Nanobody design against the Aneurinibacillus CxxH/CxxC protein

Target, the CxxH/CxxC protein from Aneurinibacillus (possibly one domain of it): MLDPVKKEYLENGGERFIVCAADQLELALDEFVDEYGEAPDVYVLSEVEKEVVGWKAPKTCRYSAEKPAYILL

Starting binder, a 121-residue nanobody (VHH): EVQLLESGGGEVQPGGSLRLSCAASGFTISSHATHWYRQAPGKQREWVSTIGKSGTTYYASSVKGRFTISRDNAKNTLYLQMSSLRAEDTAVYYCAKIKSGMGYGEDFQYWGQGTLVTVKP

A model of the two together, with the target as the first chain:
């Protein structure tokens, strides 16, 4: 279940997130903390797409053309 | 101006080893995550390894345990030590640096010209 604050952020066009493949999660966590100074929440990307109607994730992961599995925000 | 220059590629037999270098200029290598990618003929470019700003290292599952990413901050140079090489590792290898901020695709990366690694069948 997506945090209501994070849901509203995405609905309003927020771009502060990383999507990644399953084997990229540790890298993505480290990079999020390095960039923003705080730990992200981690969600299964398909559940966020269902919950945040009209929002579309990037088609590829931050680091590769692999199918994304997680979103960090 | 950011520049990345790969070297160290060549031909090697299966089970062999090579060390790739990436000389960086225009930025301080220890202040940014830097990456190795590779592209085999007819395939999409794939992520191989990353060393983070803090020095933590990450690997794609296909190379984990065989490849080691490192850097020499005094020389501003990124390395990829490859061992136990297989035919499937044949590719052009690129080093890359993500531009500032969050984003995806080539617009958020600087790339080198690449160095060819050929593992003989």
């Amino acid at each position: 279940m997506l945090d209501p604050v994070k849901k509203e952020y995405l609905e309003n066009g927020g771009e502060r997130f990383i999507v990644c493949a399953a084997d990229q999660l540790e890298l993505a966590l480290d990079e999020f903390v390095d960039e923003y100074g705080e730990a992200p929440d981690v969600y299964v990307l398909s559940e966020v797409e269902k919950e945040v109607v009209g929002w579309k994730a990037p088609k590829t992961c931050r680091y590769s053309a692999e199918k994304p599995a997680y979103i960090l925000l | 101006e950011v520049q990345l220059l790969e070297s160290g590629g060549g031909e090697v037999q299966p089970g062999g080893s090579l060390r790739l270098s990436c000389a960086a200029s225009g930025f301080t290598i220890s202040s940014h995550a830097t990456h190795w990618y590779r592209q085999a003929p007819g395939k999409q470019r794939e992520w191989v390894s990353t060393i983070g700003k803090s020095g933590t290292t990450y690997y794609a599952s296909s190379v984990k345990g065989r490849f080691t990413i490192s850097r020499d901050n005094a020389k501003n140079t990124l390395y990829l030590q490859m061992s136990s090489l297989r035919a499937e590792d044949t590719a052009v290898y690129y080093c890359a640096k993500i531009k500032s901020g969050m984003g995806y695709g080539e617009d958020f990366q600087y790339w080198g010209q690449g160095t060819l690694v050929t593992v003989k069948p």

The site on the target has two parts. A mostly acidic helical surface carries Asp23, Gln24, Glu26, Leu27, Asp30, Glu31 and Asp34, while loops supply Glu15, Phe17 and the stretch from Thr60 to Ala65, which includes Arg62 and Tyr63.

All structures and outcomes here are computed predictions, not experimental measurements. Numbering is sequential along each chain and follows no antibody scheme. Each variant is built on and compared with the baseline, meaning the best design so far, and its changes carry forward only if it becomes the new baseline.

1. Alanine 33 in the binder's CDR1 changes to phenylalanine. The starting design has no reliable placement on the target, so the alanine has no contacts to describe. With this change, affinity is predicted to rise sharply, and the variant becomes the baseline. Phe33 lies against the target's Leu27, Asp30, Glu31 and Asp34. Its ring probably covers the leucine and the carbon stems of the acidic side chains, a surface too broad for a methyl group.

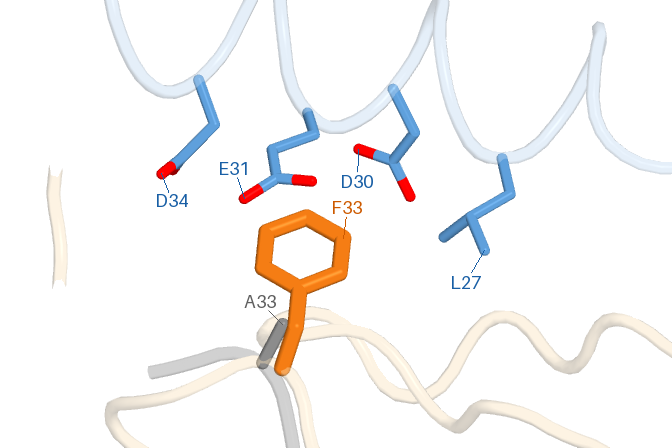
Alanine 33 to phenylalanine, with the old side chain in gray, the new one in orange, and target Leu27, Asp30, Glu31 and Asp34 in blue. In every panel, a dashed line is a polar contact in that particular model; the text goes by what most predictions agree on, which may be fewer bonds.

2. In CDR3, methionine 102 changes to tyrosine and phenylalanine 108 to arginine. Met102 rests on the target's Ile18, Glu35, Tyr36 and Arg62, while Phe108 makes no lasting contact. The binder is now expected to bind less readily. Tyr102 only grazes target Arg62, and the binder's backbone trades a hydrogen bond from Gly103 to Arg62 for one from Gly101 to target Glu35. A rigid ring may fit poorly where flexible methionine settles, though Arg108 could also contribute.

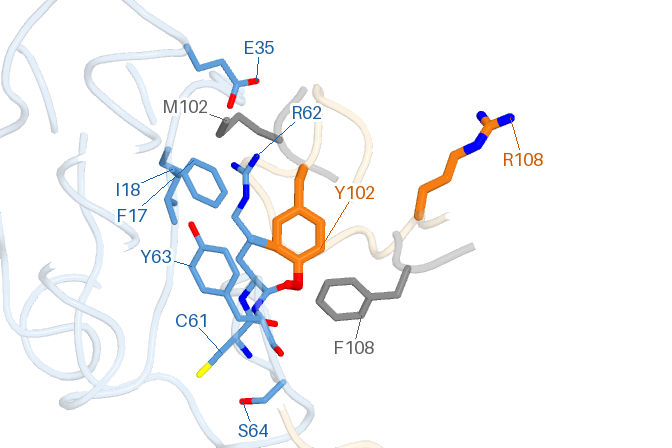
Methionine 102 to tyrosine and phenylalanine 108 to arginine, with target Phe17, Ile18, Glu35 and Cys61 to Ser64.

3. Phenylalanine 33 changes to tyrosine, and tyrosine 58 in CDR2 to leucine. Both old rings lie on the target helix, where Tyr58 covers Glu26, Leu27 and Asp30 and hydrogen bonds to Asp30. Computed affinity drops far below the baseline. Tyr33 keeps the ring contacts and adds hydrogen bonds to target Asp30, but Leu58 no longer reaches that residue, and the binder's Trp47 and Ser61 lose target Asp23. The added bonds apparently cannot make up for these losses.

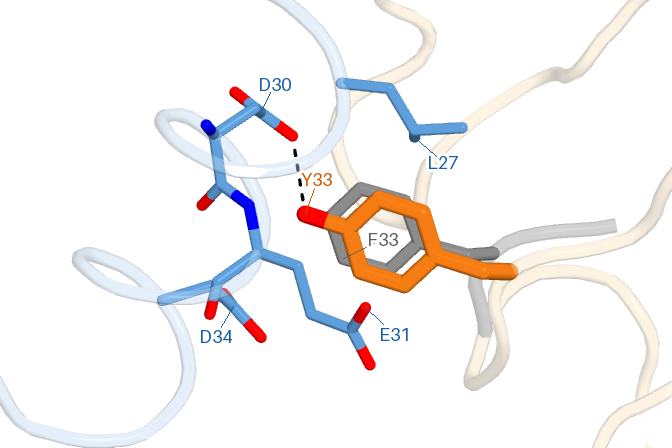
Phenylalanine 33 to tyrosine, with target Leu27, Asp30, Glu31 and Asp34.

4. Tyrosine 58 changes to arginine, and tyrosine 104 in CDR3 to phenylalanine. Tyr58 bonds to target Asp30, while Tyr104 hydrogen bonds to the target backbone at Phe17 and Val19 and touches Val19, Cys61 and Arg62. Should the binder carry both changes, its affinity is predicted to fall steeply. No dependable bound arrangement emerges. Losing the ring at 58, the hydroxyl at 104, or both could be responsible.

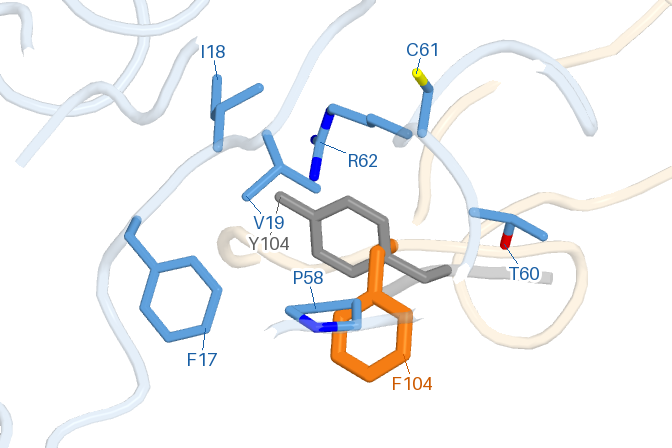
Tyrosine 104 to phenylalanine, with target Phe17 to Val19, Pro58 and Thr60 to Arg62.

5. Lysine 53 in CDR2 changes to histidine. The lysine lies against target Asp34 and forms a salt bridge with it. The modelled binder now binds less readily. His53 still touches Asp34 and hydrogen bonds to it, but histidine is mostly uncharged at neutral pH, so the missing charge pair is the likely cost.

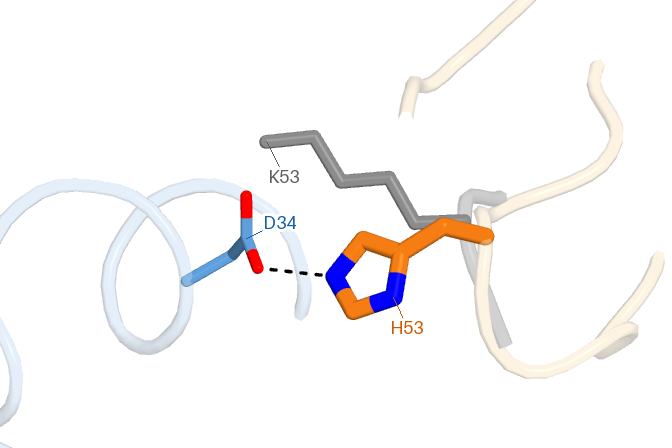
Lysine 53 to histidine, with target Asp34.

6. Phenylalanine 33 changes to isoleucine, and glycine 103 in CDR3 to arginine. Phe33 covers the helix around target Leu27, and the Gly103 backbone hydrogen bonds to target Arg62. Predicted affinity is much lower than the baseline's. The binder has no convincing position on the target. Isoleucine lacks a flat face, and arginine may crowd the loop or repel Arg62, but the two effects cannot be separated.

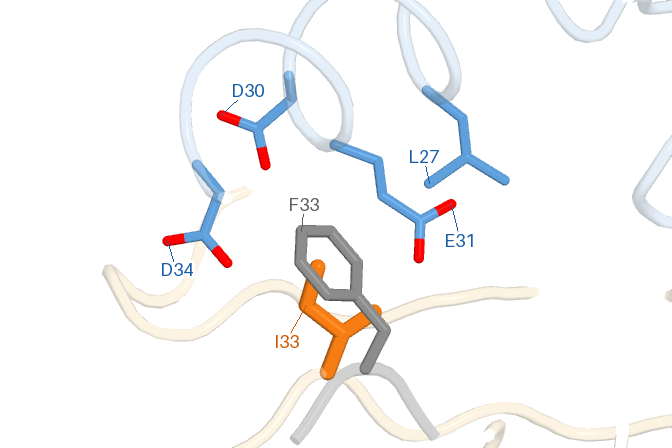
Phenylalanine 33 to isoleucine, with target Leu27, Asp30, Glu31 and Asp34.

7. Tyrosine 58 changes to glutamine and tyrosine 104 to leucine. The first tyrosine bonds to target Asp30, the second to the backbone of target Phe17 and Val19. With this pair, affinity is expected to fall a long way. The complex is too uncertain to assign contacts. Removing an aromatic hydrogen-bond donor from each part of the site plausibly loosens both at once.

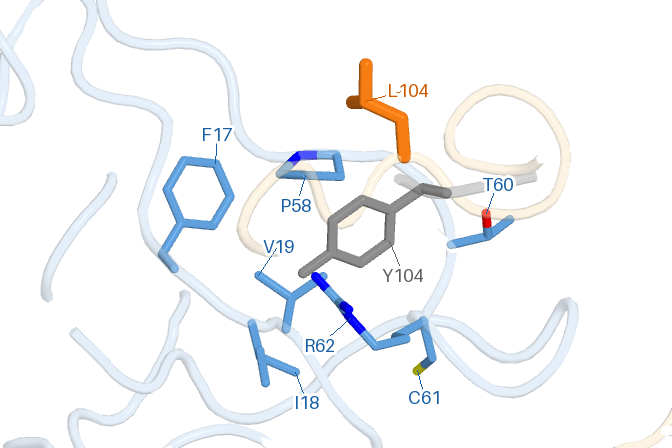
Tyrosine 104 to leucine, with target Phe17 to Val19, Pro58 and Thr60 to Arg62.

8. In CDR3, glycine 105 changes to serine and glutamine 109 to phenylalanine. Neither old residue touches the target consistently. The binder is now predicted to bind more readily, and both changes join the baseline. Ser105 makes no lasting contact and Phe109 only brushes target Arg62, but the loop's contacts shift. The binder's Met102 leaves target Ile18, Glu35 and Tyr36 for Glu15 and Phe17, and its Tyr104 gains a backbone hydrogen bond to target Thr60. The benefit may therefore come indirectly, through loop shape.

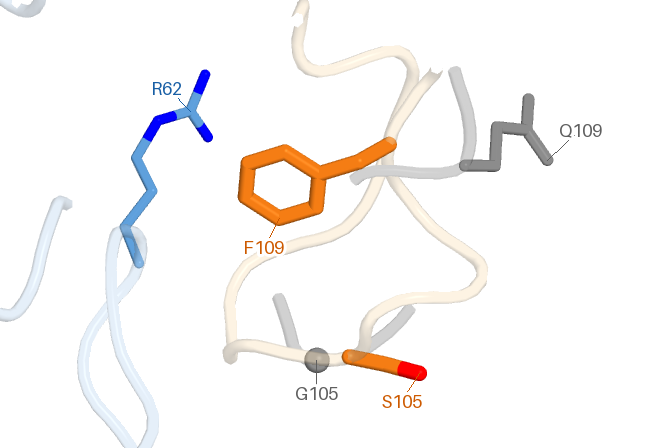
Glutamine 109 to phenylalanine and glycine 105 to serine, with target Arg62.

9. In CDR2, threonine 50 changes to proline and threonine 56 to valine. Thr50 sits on target Leu27, and Thr56 just reaches Asp30. Computed affinity decreases greatly relative to the baseline. The new residues keep those contacts, yet the binder shifts. Among other rearrangements, its Trp47 moves from target Asp23 and Gln24 to Tyr63, and its Tyr37 loses a hydrogen bond to the Tyr63 backbone. Proline may distort the strand leading into CDR2, although it is not tested alone.

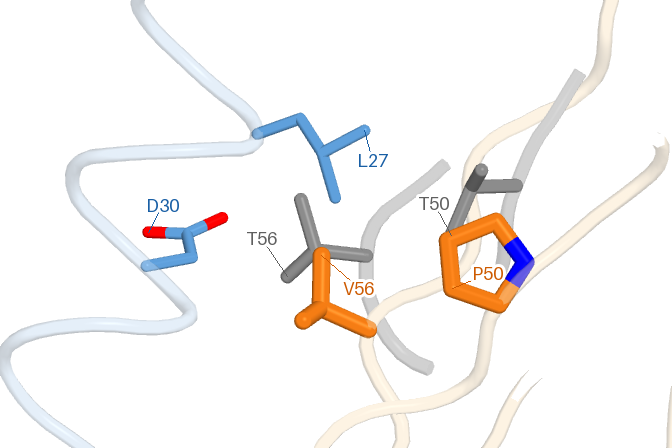
Threonine 50 to proline and threonine 56 to valine, with target Leu27 and Asp30.

10. Glycine 103 changes to isoleucine and phenylalanine 109 to glutamate. Gly103 lightly touches target Thr60 and Cys61, as Phe109 does Arg62. Should the binder carry these changes, its affinity is predicted to fall. Ile103 meets target Glu15, and Glu109 has no stable partner. Despite some new loop contacts, the binder's Met102 loses target Glu15 and Phe17, and its Gly101 loses a backbone bond to Arg62. This suggests that a side chain at 103 displaces its neighbors.

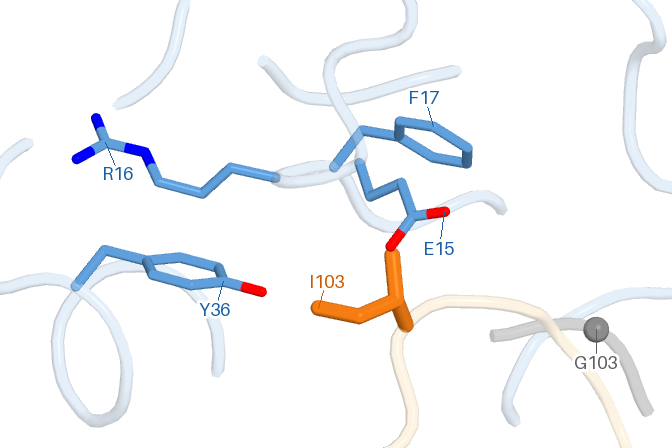
Glycine 103 to isoleucine, with the baseline binder overlaid on the variant's pose and target Glu15, Arg16, Phe17 and Tyr36 drawn.

11. Glycine 52 in CDR2 changes to arginine, and methionine 102 to asparagine. Gly52 skims target Asp30, while Met102 rests on Glu15 and Phe17. The binder is now expected to bind far less readily. It finds no well-defined placement. Arginine may lack room so near the helix, and short, polar asparagine may be a poor substitute for methionine against a ring.

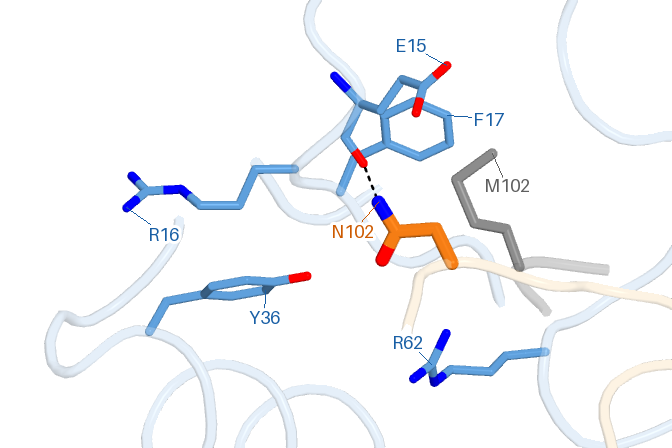
Methionine 102 to asparagine, with target Glu15 to Phe17, Tyr36 and Arg62.

12. Tyrosine 58 changes to threonine, and glycine 101 in CDR3 to serine. Tyr58 spans target Glu26, Leu27 and Asp30, and the Gly101 backbone bonds to target Arg62. Modelled affinity ends up far below the baseline. No trustworthy complex results. Threonine is probably too short to replace tyrosine despite its hydroxyl, and serine may also restrict the CDR3 backbone.

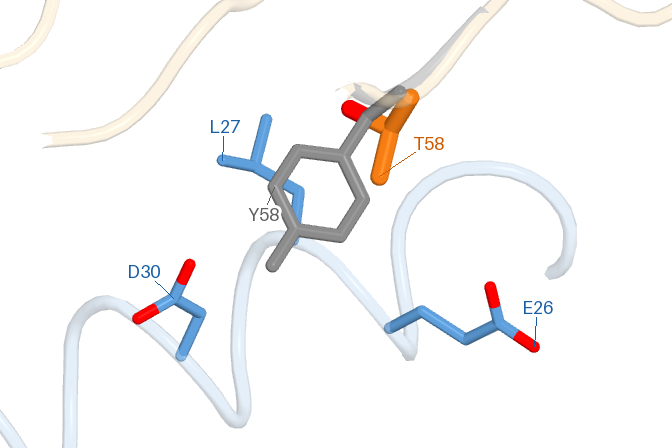
Tyrosine 58 to threonine, with the variant overlaid on the baseline's pose and target Glu26, Leu27 and Asp30 drawn.

13. Tyrosine 58 changes to tryptophan and phenylalanine 109 to leucine. Tyr58 lies on the helix and bonds to target Asp30, whereas Phe109 has only a glancing contact with target Arg62. With both changes, affinity is predicted to drop sharply. The binder's position becomes uncertain. Tryptophan is bulkier and lacks the hydroxyl, so an aromatic ring alone may not suffice at 58, though an effect of Leu109 cannot be excluded.

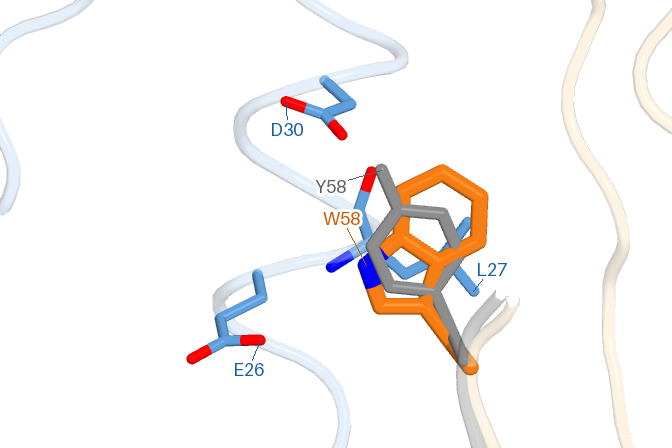
Tyrosine 58 to tryptophan, with target Glu26, Leu27 and Asp30.

14. Glycine 103, in faint contact with target Thr60 and Cys61, changes to tryptophan. The modelled binder now binds much less readily. Trp103 lies against target Glu35 and Arg62, but the binder's Gly101 loses its bond to Arg62 and its Met102 leaves target Phe17. This single change supports the idea that the loop needs glycine's small size or flexibility here.

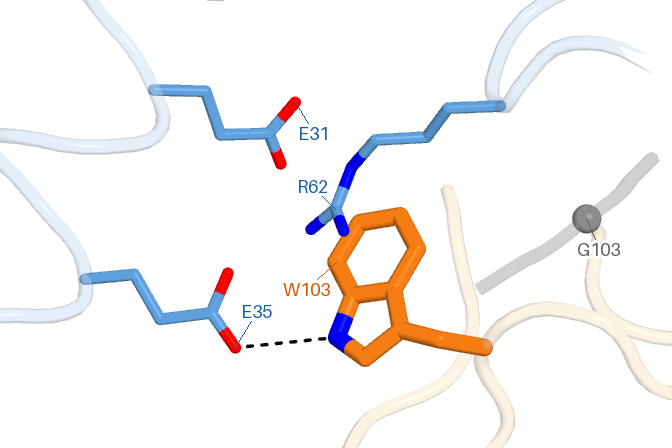
Glycine 103 to tryptophan, with the baseline binder overlaid on the variant's pose and target Glu31, Glu35 and Arg62 drawn.

15. Threonine 56 changes to asparagine and methionine 102 to leucine. Thr56 grazes target Asp30, and Met102 contacts Glu15 and Phe17. Predicted affinity increases relative to the baseline, and both changes carry forward. Asn56 still only grazes Asp30, and Leu102 keeps just Glu15. The contacts do not explain the gain, and neither change can take the credit alone.

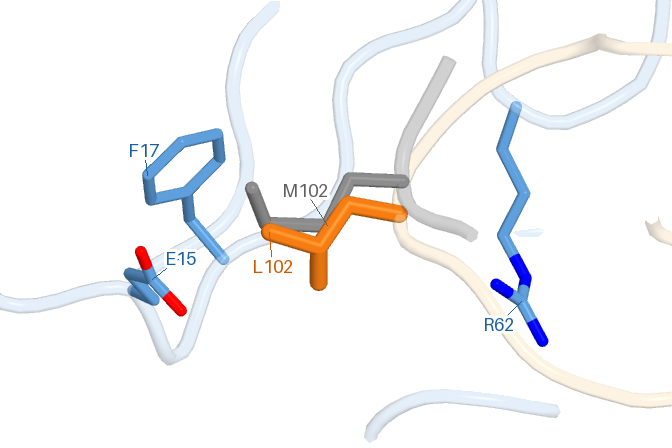
Methionine 102 to leucine, with target Glu15, Phe17 and Arg62.

16. Phenylalanine 33, which covers target Leu27, Asp30, Glu31 and Asp34, changes to lysine. Should the binder carry this change, its affinity is predicted to fall steeply. Lys33 still touches Leu27 and forms salt bridges with all three acids, while the binder's His35 loses target Tyr63. Charged groups must shed water to pair up, and these bridges probably return less than the ring's broad packing does.

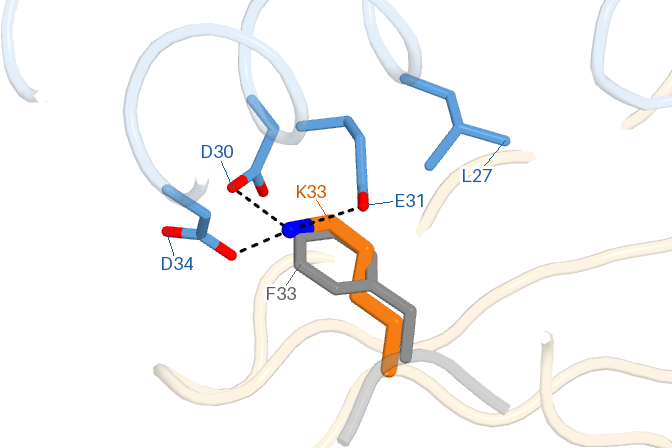
Phenylalanine 33 to lysine, with target Leu27, Asp30, Glu31 and Asp34.

17. Phenylalanine 33, on that same helical patch, changes to serine. The binder is now expected to bind far less readily. As with the original alanine, it has no reliable placement, which suggests that a small side chain cannot anchor it to the helix.

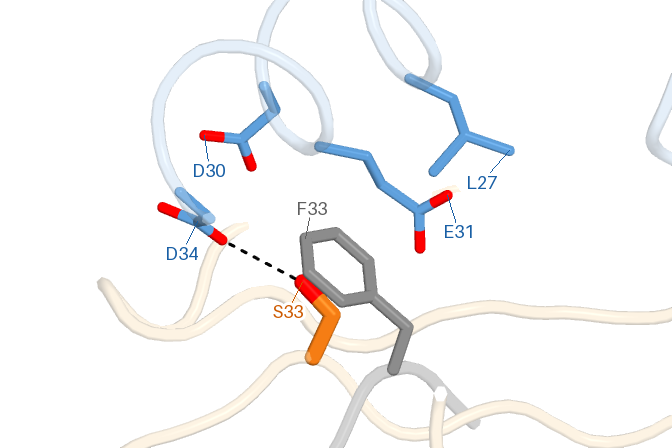
Phenylalanine 33 to serine, with target Leu27, Asp30, Glu31 and Asp34.

18. Phenylalanine 33 changes to arginine and tyrosine 104 to serine. Phe33 covers the helix. In this baseline, the Tyr104 backbone hydrogen bonds to target Thr60, Cys61 and Arg62, and the residue lies along Tyr63, Ser64 and Ala65. Computed affinity is far lower than the baseline's. Arg33 forms salt bridges with target Glu31, Asp34 and Glu35 but leaves Leu27, Ser104 holds no steady contact, and the binder's His35 loses Tyr63. Either missing ring could account for the drop.

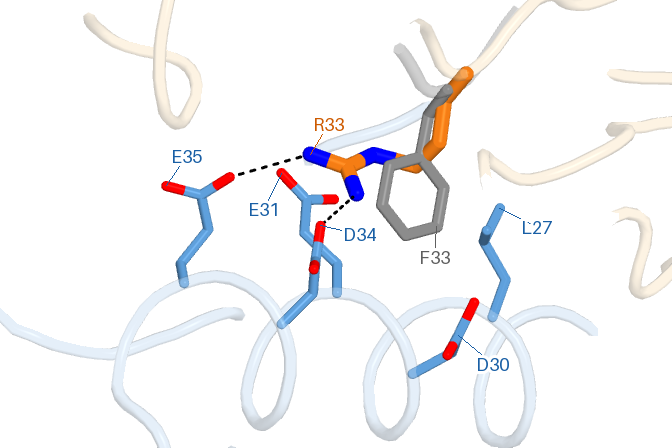
Phenylalanine 33 to arginine, with target Leu27, Asp30, Glu31, Asp34 and Glu35.

The best design overall is variant 15: EVQLLESGGGEVQPGGSLRLSCAASGFTISSHFTHWYRQAPGKQREWVSTIGKSGNTYYASSVKGRFTISRDNAKNTLYLQMSSLRAEDTAVYYCAKIKSGLGYSEDFFYWGQGTLVTVKP

It carries alanine 33 to phenylalanine, threonine 56 to asparagine, methionine 102 to leucine, glycine 105 to serine and glutamine 109 to phenylalanine. Its interface is modelled with confidence, and its predicted binding is far better than the starting design's.

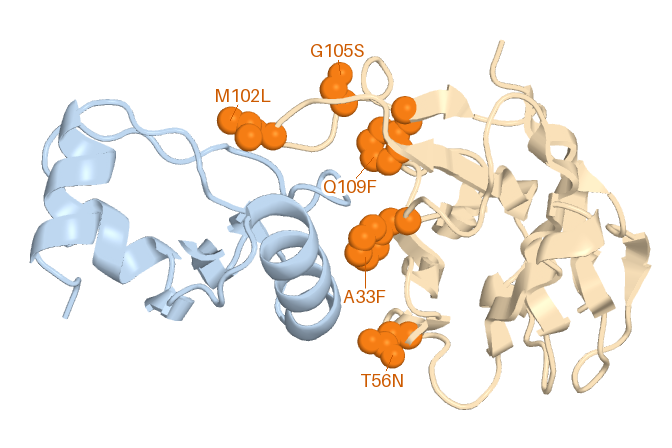
The whole final complex, with the target in pale blue, the binder in pale orange, and side chains that differ from the start as orange spheres.

On the target helix, the predictions favor aromatic packing around Leu27. The binder's Phe33 has the clearest support, and small or positively charged replacements fare badly despite the surrounding acids. Tyr58 appears to supply both a ring and a hydrogen bond to target Asp30, although every replacement comes with a second change. Positive charge is favored at binder position 53, where lysine pairs with target Asp34. The binder's Trp47, Thr50 and Ser61 complete this face, and proline at 50 is suspect.

On the target loops, the predictions favor a CDR3 that can lay its backbone along Thr60 to Arg62. That points to glycine at binder position 103 and, on the evidence of paired changes, glycine at 101, an aliphatic residue such as leucine at 102 and tyrosine at 104, with Ser105 and Phe109 helping as a pair. The binder's His35, Tyr37 and Ile98, none of them varied, surround target Tyr63. The predictions argue against bulk at the interface glycines and against giving up a well-seated ring for extra salt bridges.